Side-chain changes in a nanobody modelled against a DUF86 domain-containing protein

Target, a DUF86 domain-containing protein: MSKRGDVEFLRDIQEAIRRIRSYIEDMSYNGFLKDLKTEDAVVRNIEIIGEAVKNLSLDFKEKHDKIEWKKIAGTRDKIIHFYFGVNWDIVWDIIKNRLPVLEEEIQRLIEKEFEGVR

Starting binder, a nanobody (VHH) of 124 residues: QVQLQESGGGLEQAGDSLRLSCAASGLISSIKASGWFRQAPGKEREFVAYIRNDDGTTYYTNSVKGRFTISRDNAKNTVYLQMNSLKPEDTAVYYCARIRGGFWYPTSPDDEYWGQGTQVTVSS

Modelled complex:
Amino acid sequence: MSKRGDVEFLRDIQEAIRRIRSYIEDMSYNGFLKDLKTEDAVVRNIEIIGEAVKNLSLDFKEKHDKIEWKKIAGTRDKIIHFYFGVNWDIVWDIIKNRLPVLEEEIQRLIEKEFEGVR
Amino acid sequence: QVQLQESGGGLEQAGDSLRLSCAASGLISSIKASGWFRQAPGKEREFVAYIRNDDGTTYYTNSVKGRFTISRDNAKNTVYLQMNSLKPEDTAVYYCARIRGGFWYPTSPDDEYWGQGTQVTVSS
């Protein structure tokens, strides 16, 4: 059973995705690698997504277990290495190839579970 | 080892329809999802459509919703992209992807397979 707080965390995920998409609009990977502000902003929003996922109720995540909640929540640890810094190849792949699918999945969850809620 | 071959691309006029196919060879019983991506001239590859193999759930980028349909034929190990109401902005090389491992990020080279691409050109 979905809890009322879950929709707010799903909307936080949506907003973070929208921000990332806006930041990298019309940007090449080489342009991204040279744009330190954009890199920092993207990583911050990835962390926001991870924290929102951690705050989703266990019951909600178990009901929708086709979404890889644990991997999404752990993205920061996957992309950051103390010695080598951020693995930008992984970051770029996530934001270009994975995030659009997650965006659609989150939209469907909101529509399915929380009709009309804003 | 999975090998992917896209086919069905071509030159079309705006408003026409086209069907792309992505045949897989090799063992594919562990494929969890399949997708289509495209790369327009001078642009980076972008997501088009995605289908989960376990429940058949489909996802589309906004610019193709209502015009494109992804589907799967398990018996033929083939994924399709039906492209209706084509627009010049759909001009791109279309790539098929098959996801064997974790979708969010791959953990090994065997987690994802990509085809070589097929050209779709739409003139006005």

Residues are numbered sequentially along each chain, without an antibody numbering scheme. Every structure and outcome described here comes from computation, and no affinity has been measured.

The site is mostly helical. It takes in the target's stretch from K71 to K78 and another from W92 to R108, along with loop residues K66 and E68 and a patch at S28 and Y29. In the starting model, the binder's CDR3 lies between the two helical stretches, while its CDR2 faces target K66 and the run from V101 to R108. The binder's framework also takes part: F37 rests against target N97, F47 against P100 and V101, and E44 against S28 and W92, while K65 forms a salt bridge with target E104. Each mutant below is made from the running best, initially the starting binder, and is compared with it.

1. S30N, in CDR1, is predicted to diminish binding. The original serine makes no stable contact with the target, yet with asparagine the complex cannot be modelled with confidence. No lost contact explains this, although an indirect effect on the shape of the loop is possible. The starting binder remains the running best.

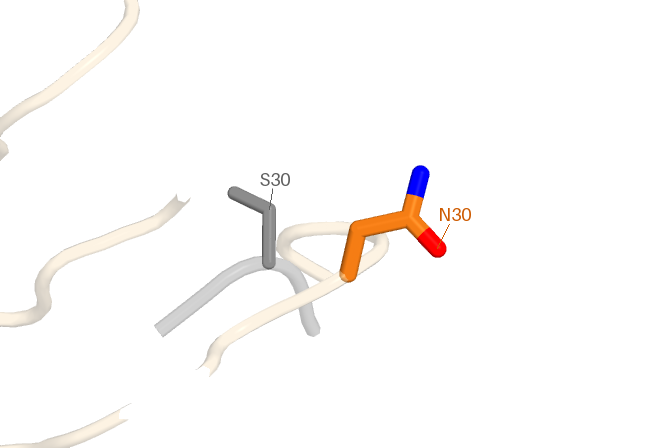
S30N in close-up, with no target residue near enough to be drawn; in the close-ups the old side chain is gray, the new one orange and target residues blue. Dashes in these pictures mark polar contacts in a single prediction; the text goes by what most predictions agree on, which may be fewer bonds.

2. D54E, in CDR2, is predicted to boost binding. Aspartate and glutamate both lie against target K66 and form a salt bridge with it, so the kind of contact is unchanged. Glutamate carries the same negative charge on a side chain one methylene longer, which may let it meet the flexible lysine with less strain. This mutant becomes the running best.

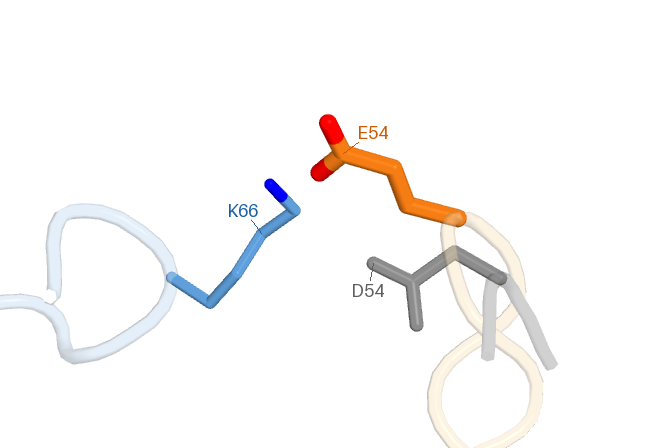
D54E beside target K66.

3. With R100K, in CDR3, predicted binding stays about the same. Neither arginine nor lysine has a lasting contact with the target here, and the positive charge is conserved, which probably accounts for the tolerance. Elsewhere, binder E44 stops packing against target W92, at no evident net cost. The change is not carried forward.

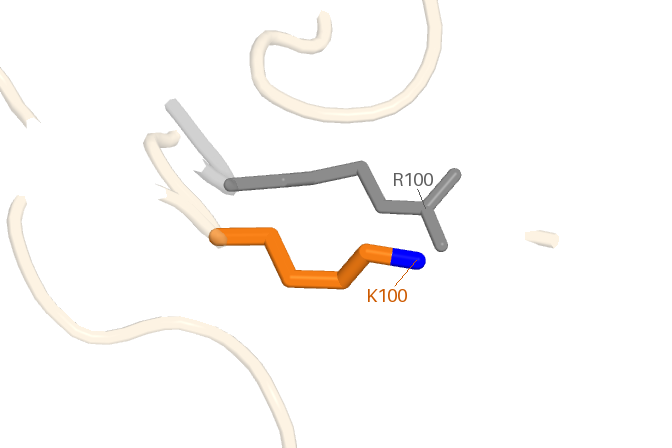
R100K, with no target residue close enough to appear.

4. The CDR3 pair Y105N/T107H is predicted to diminish binding sharply. In the running best, Y105 lies against target K71 and K78 and hydrogen-bonds to K71 through its backbone, whereas T107 only grazes K78. The mutant has no reliable placement on the target. Asparagine lacks the broad ring that can cover the hydrocarbon stems of lysines, a plausible cause, but the bulkier histidine may contribute too. Both changes are discarded.

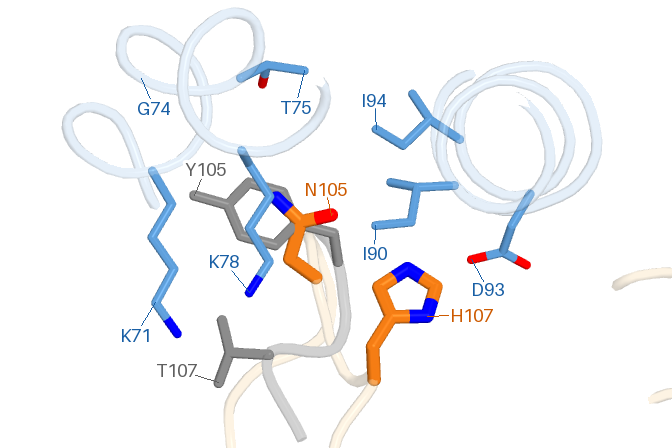
Y105N/T107H with nearby target residues, including K71, T75, K78 and I94.

5. D55W, in CDR2, is predicted to diminish binding greatly. The aspartate has only marginal contact with target K66, and the tryptophan mutant yields no dependable model of the complex. Removing a negative charge near a lysine could matter, as could forcing a large ring into a short turn, but so light a contact leaves the cause open. The running best keeps D55.

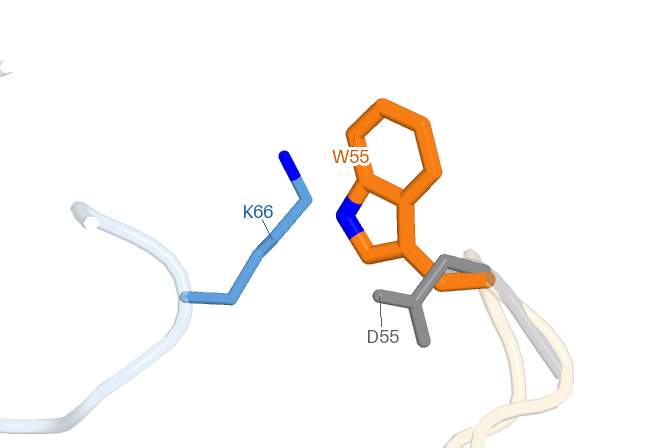
D55W near target K66, with the mutant laid onto the earlier design's pose.

6. T57M, also in CDR2, is predicted to boost binding. Threonine scarcely reaches target R108, whereas methionine packs against it, and binder D55 now settles against target K66 as well. A long, flexible, nonpolar side chain can lie along an arginine without repelling its charge, so the added reach is a likely source of the gain. The running best now carries D54E/T57M.

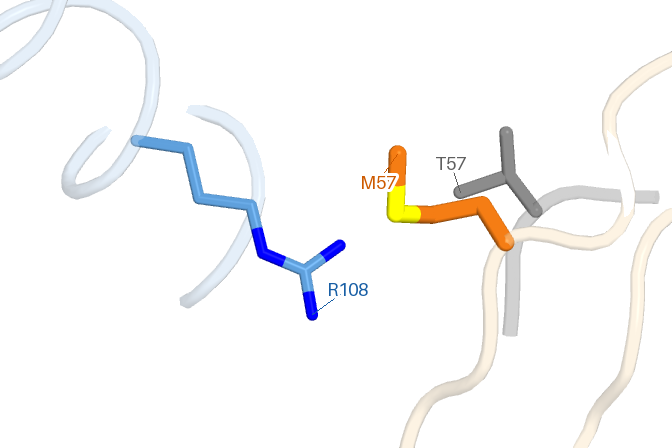
T57M beside target R108.

7. A large drop in predicted binding follows Y50Q/D55A, both in CDR2. Beforehand, Y50 rests on target V101 and D55 on target K66; afterwards, the binder's position is too uncertain for contacts to be assigned. Glutamine is a poorer partner for valine than an aromatic ring, and alanine has no charge to offer the lysine. Either loss could be responsible, and neither change is kept.

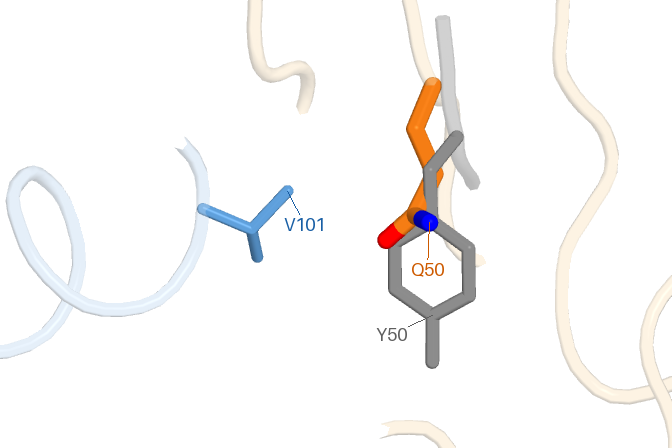
The Y50Q change of this mutant, with target V101.

8. W104L, in CDR3, is predicted to diminish binding severely. The tryptophan sits in a pocket lined by target I72, I94, L99 and L102 and flanked by K71 and R98. It also hydrogen-bonds to target T75 and, through its backbone, to E68. With leucine, no trustworthy complex emerges. Leucine is hydrophobic but much smaller and has no side-chain hydrogen-bond donor, which suggests that nonpolar character alone does not satisfy this pocket. W104 stays.

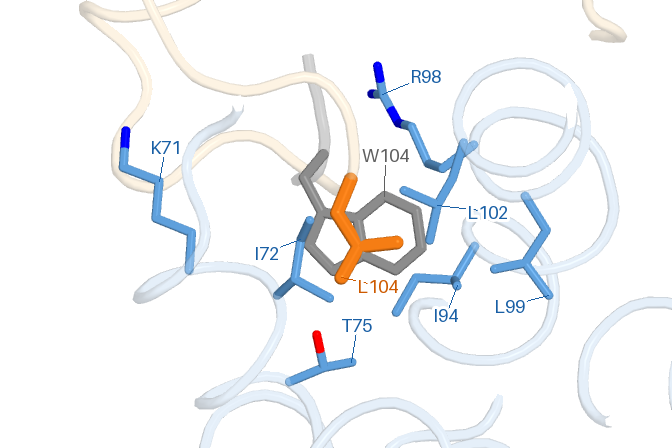
W104L among target K71, I72, T75, I94, R98, L99 and L102.

9. For W104F/P106E, in CDR3, the prediction is heavily diminished binding. W104 starts in the pocket just described and P106 only brushes target K78 and R98, while the mutant cannot be placed with confidence. Phenylalanine keeps an aromatic ring but gives up some bulk and the indole NH, the likely partner of target T75. Replacing proline may also loosen the loop, so the phenylalanine cannot be judged alone. The pair is set aside.

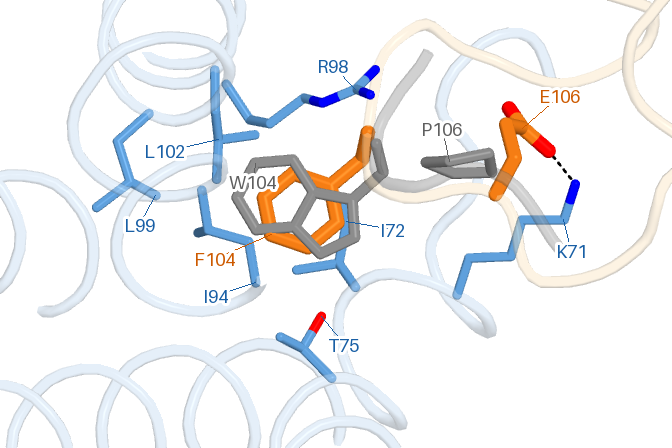
W104F/P106E, with target K71, I72, T75, I94, R98, L99 and L102.

10. E54Y/W104Y, spanning CDR2 and CDR3, is predicted to diminish binding by a wide margin. It removes the glutamate that pairs with target K66 together with the tryptophan in the pocket, and the resulting complex is too uncertain to interpret. Tyrosine can donate a hydrogen bond, but from a different position on a smaller ring system. The two effects cannot be separated, though the result agrees with the other replacements of W104. The running best is unchanged.

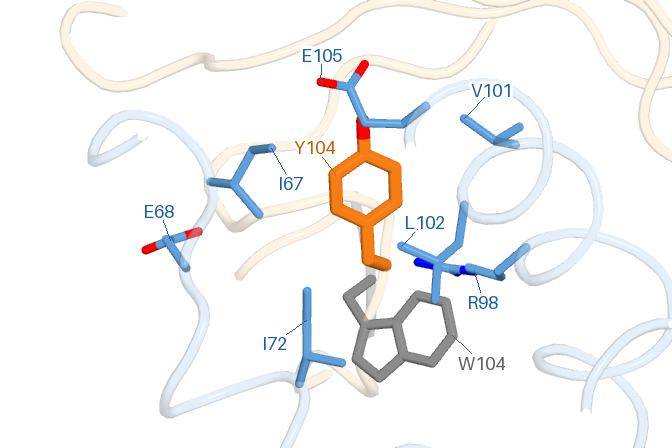
The W104Y change of this mutant, with target residues including E68, I72, R98, V101 and L102.

11. I99S/G101S, in CDR3, is predicted to boost binding. Position 99 has no persistent target contact as either isoleucine or serine. Position 101 goes from skimming target K71 to forming a backbone hydrogen bond with it, and binder Y105 gains a hydrogen bond to the backbone of the same lysine. These bonds suggest a loop that seats better against K71, although the credit cannot be given to either serine alone. Both join D54E/T57M in the running best.

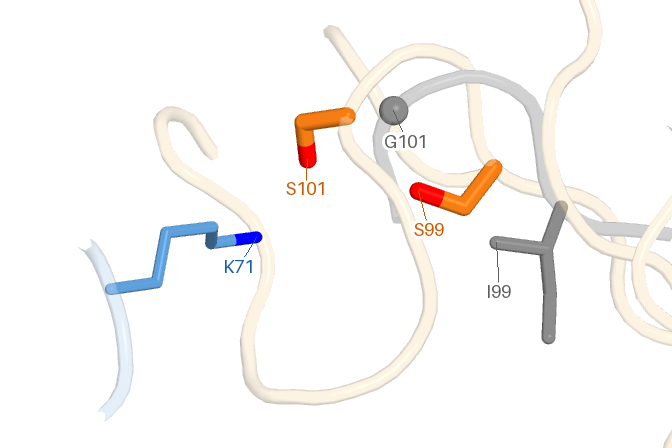
I99S/G101S, with target K71.

12. F103V, in CDR3, is predicted to diminish binding. Valine keeps the backbone hydrogen bonds to target E68 and R98 but loses the packing that phenylalanine makes against R98 and V101. Binder Y50 and the backbone of W104 each gain a hydrogen bond to target R98, evidently without making up the difference. The ring thus seems to cover surface that a short, branched side chain cannot reach. F103 is retained.

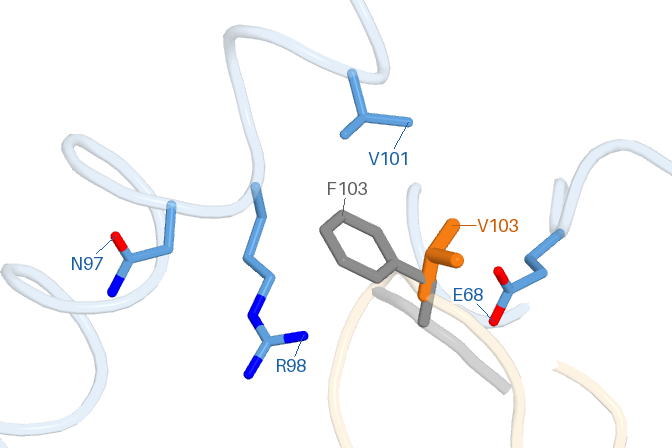
F103V with target E68, N97, R98 and V101.

13. G102T, in CDR3, is predicted to diminish binding drastically. The glycine makes only faint contact with target E68 and K71, and the threonine mutant has no well-defined bound position. Glycine fits tight spaces and backbone angles that a β-branched residue resists, so threonine may crowd the target or distort the loop just ahead of F103 and W104. The running best keeps its glycine.

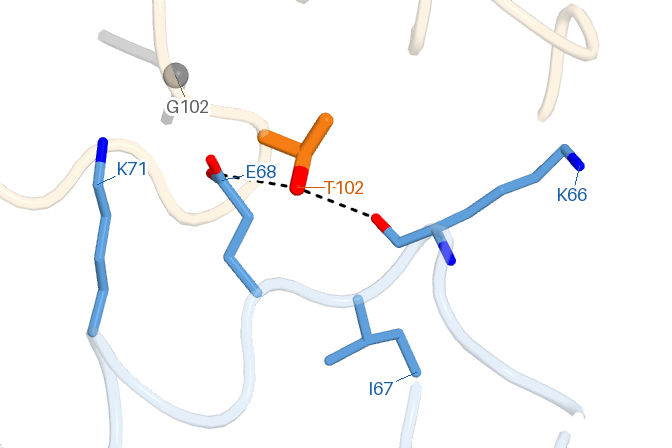
G102T with target K66, I67, E68 and K71.

14. Predicted binding is diminished by S101G/Y105I, in CDR3. The restored glycine still forms the backbone hydrogen bond to target K71, so that bond does not require serine. Isoleucine at 105 keeps contact with target K78 and picks up I90 and I94, but the tyrosine's packing and hydrogen bonds with K71 disappear, and binder W104 loses contact with target L99. This points towards the loss of tyrosine as a cause, without excluding a part for position 101. Neither change is adopted.

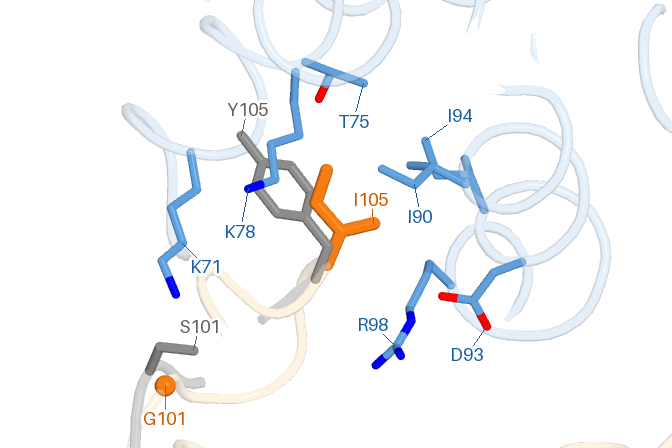
S101G/Y105I, with target residues including K71, K78, I90 and I94.

15. Y50F, in CDR2, is predicted to diminish binding steeply. Tyrosine packs against target V101, whereas phenylalanine hardly meets it. Only a hydroxyl is removed, and Y50 makes no hydrogen bond to the target in the running best, so the contacts do not fully explain so large an effect. The hydroxyl may help to position the ring or the neighbouring loop. Y50 stays in place.

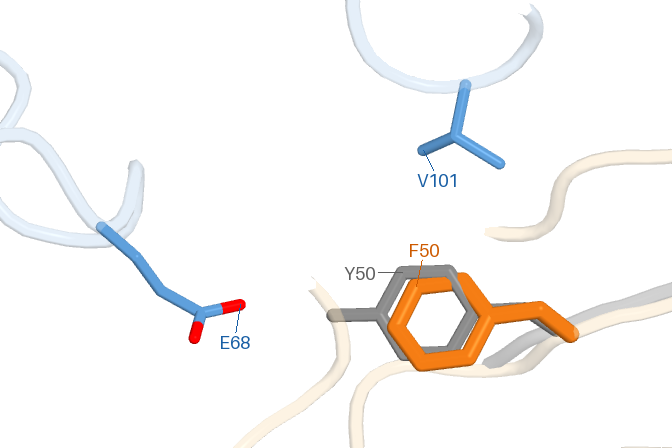
Y50F with target E68 and V101.

16. M57T, in CDR2, is predicted to diminish binding. It returns the starting threonine, and the packing against target R108 shrinks to a glancing contact. Since the forward change and its reversal agree in different sequence backgrounds, methionine's reach is a well-supported explanation. The running best keeps M57.

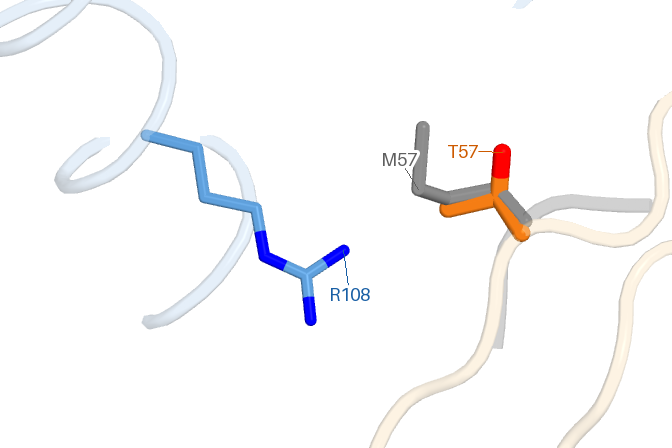
M57T beside target R108.

The best design overall is mutant 11, which carries D54E/T57M/I99S/G101S. Its predicted binding is far better than that of the starting binder, although its interface is modelled with only moderate confidence.

Final binder: QVQLQESGGGLEQAGDSLRLSCAASGLISSIKASGWFRQAPGKEREFVAYIRNEDGMTYYTNSVKGRFTISRDNAKNTVYLQMNSLKPEDTAVYYCARSRSGFWYPTSPDDEYWGQGTQVTVSS

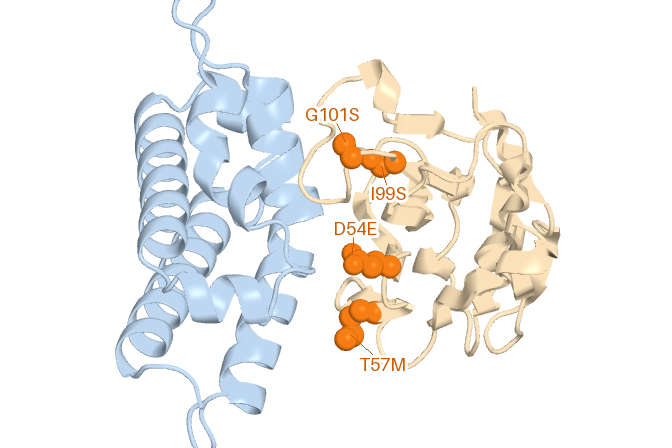
The whole final complex, with the target pale blue, the binder pale orange and the side chains that differ from the start as orange spheres.

Against this target, the predictions favor a CDR3 built around W104, which fills the pocket formed by target I72, I94, L99 and L102 and hydrogen-bonds to T75. Every mutant lacking it fares far worse, though only the leucine replacement is tested alone. On either side, the models prefer aromatic residues: F103 over target R98 and V101, and Y105 along target K71 and K78. They also favor glycine over threonine at binder position 102, and serines at 99 and 101 as a pair.

In CDR2, the predictions favor tyrosine, hydroxyl included, at 50 against target V101, and a long nonpolar methionine at 57 against target R108. Near target K66 they favor acidic residues, E54 and D55, although the final model shows these packing against the lysine without a salt bridge. Binder R52, T58 and Y59 and the framework residues F37, E44, F47 and K65 complete the modelled interface, but their preferences are untested.

The changes to avoid, on these predictions, are shrinking the aromatic side chains, adding bulk at binder positions 55 or 102, and assuming that a residue with little target contact, such as binder S30, is free to vary.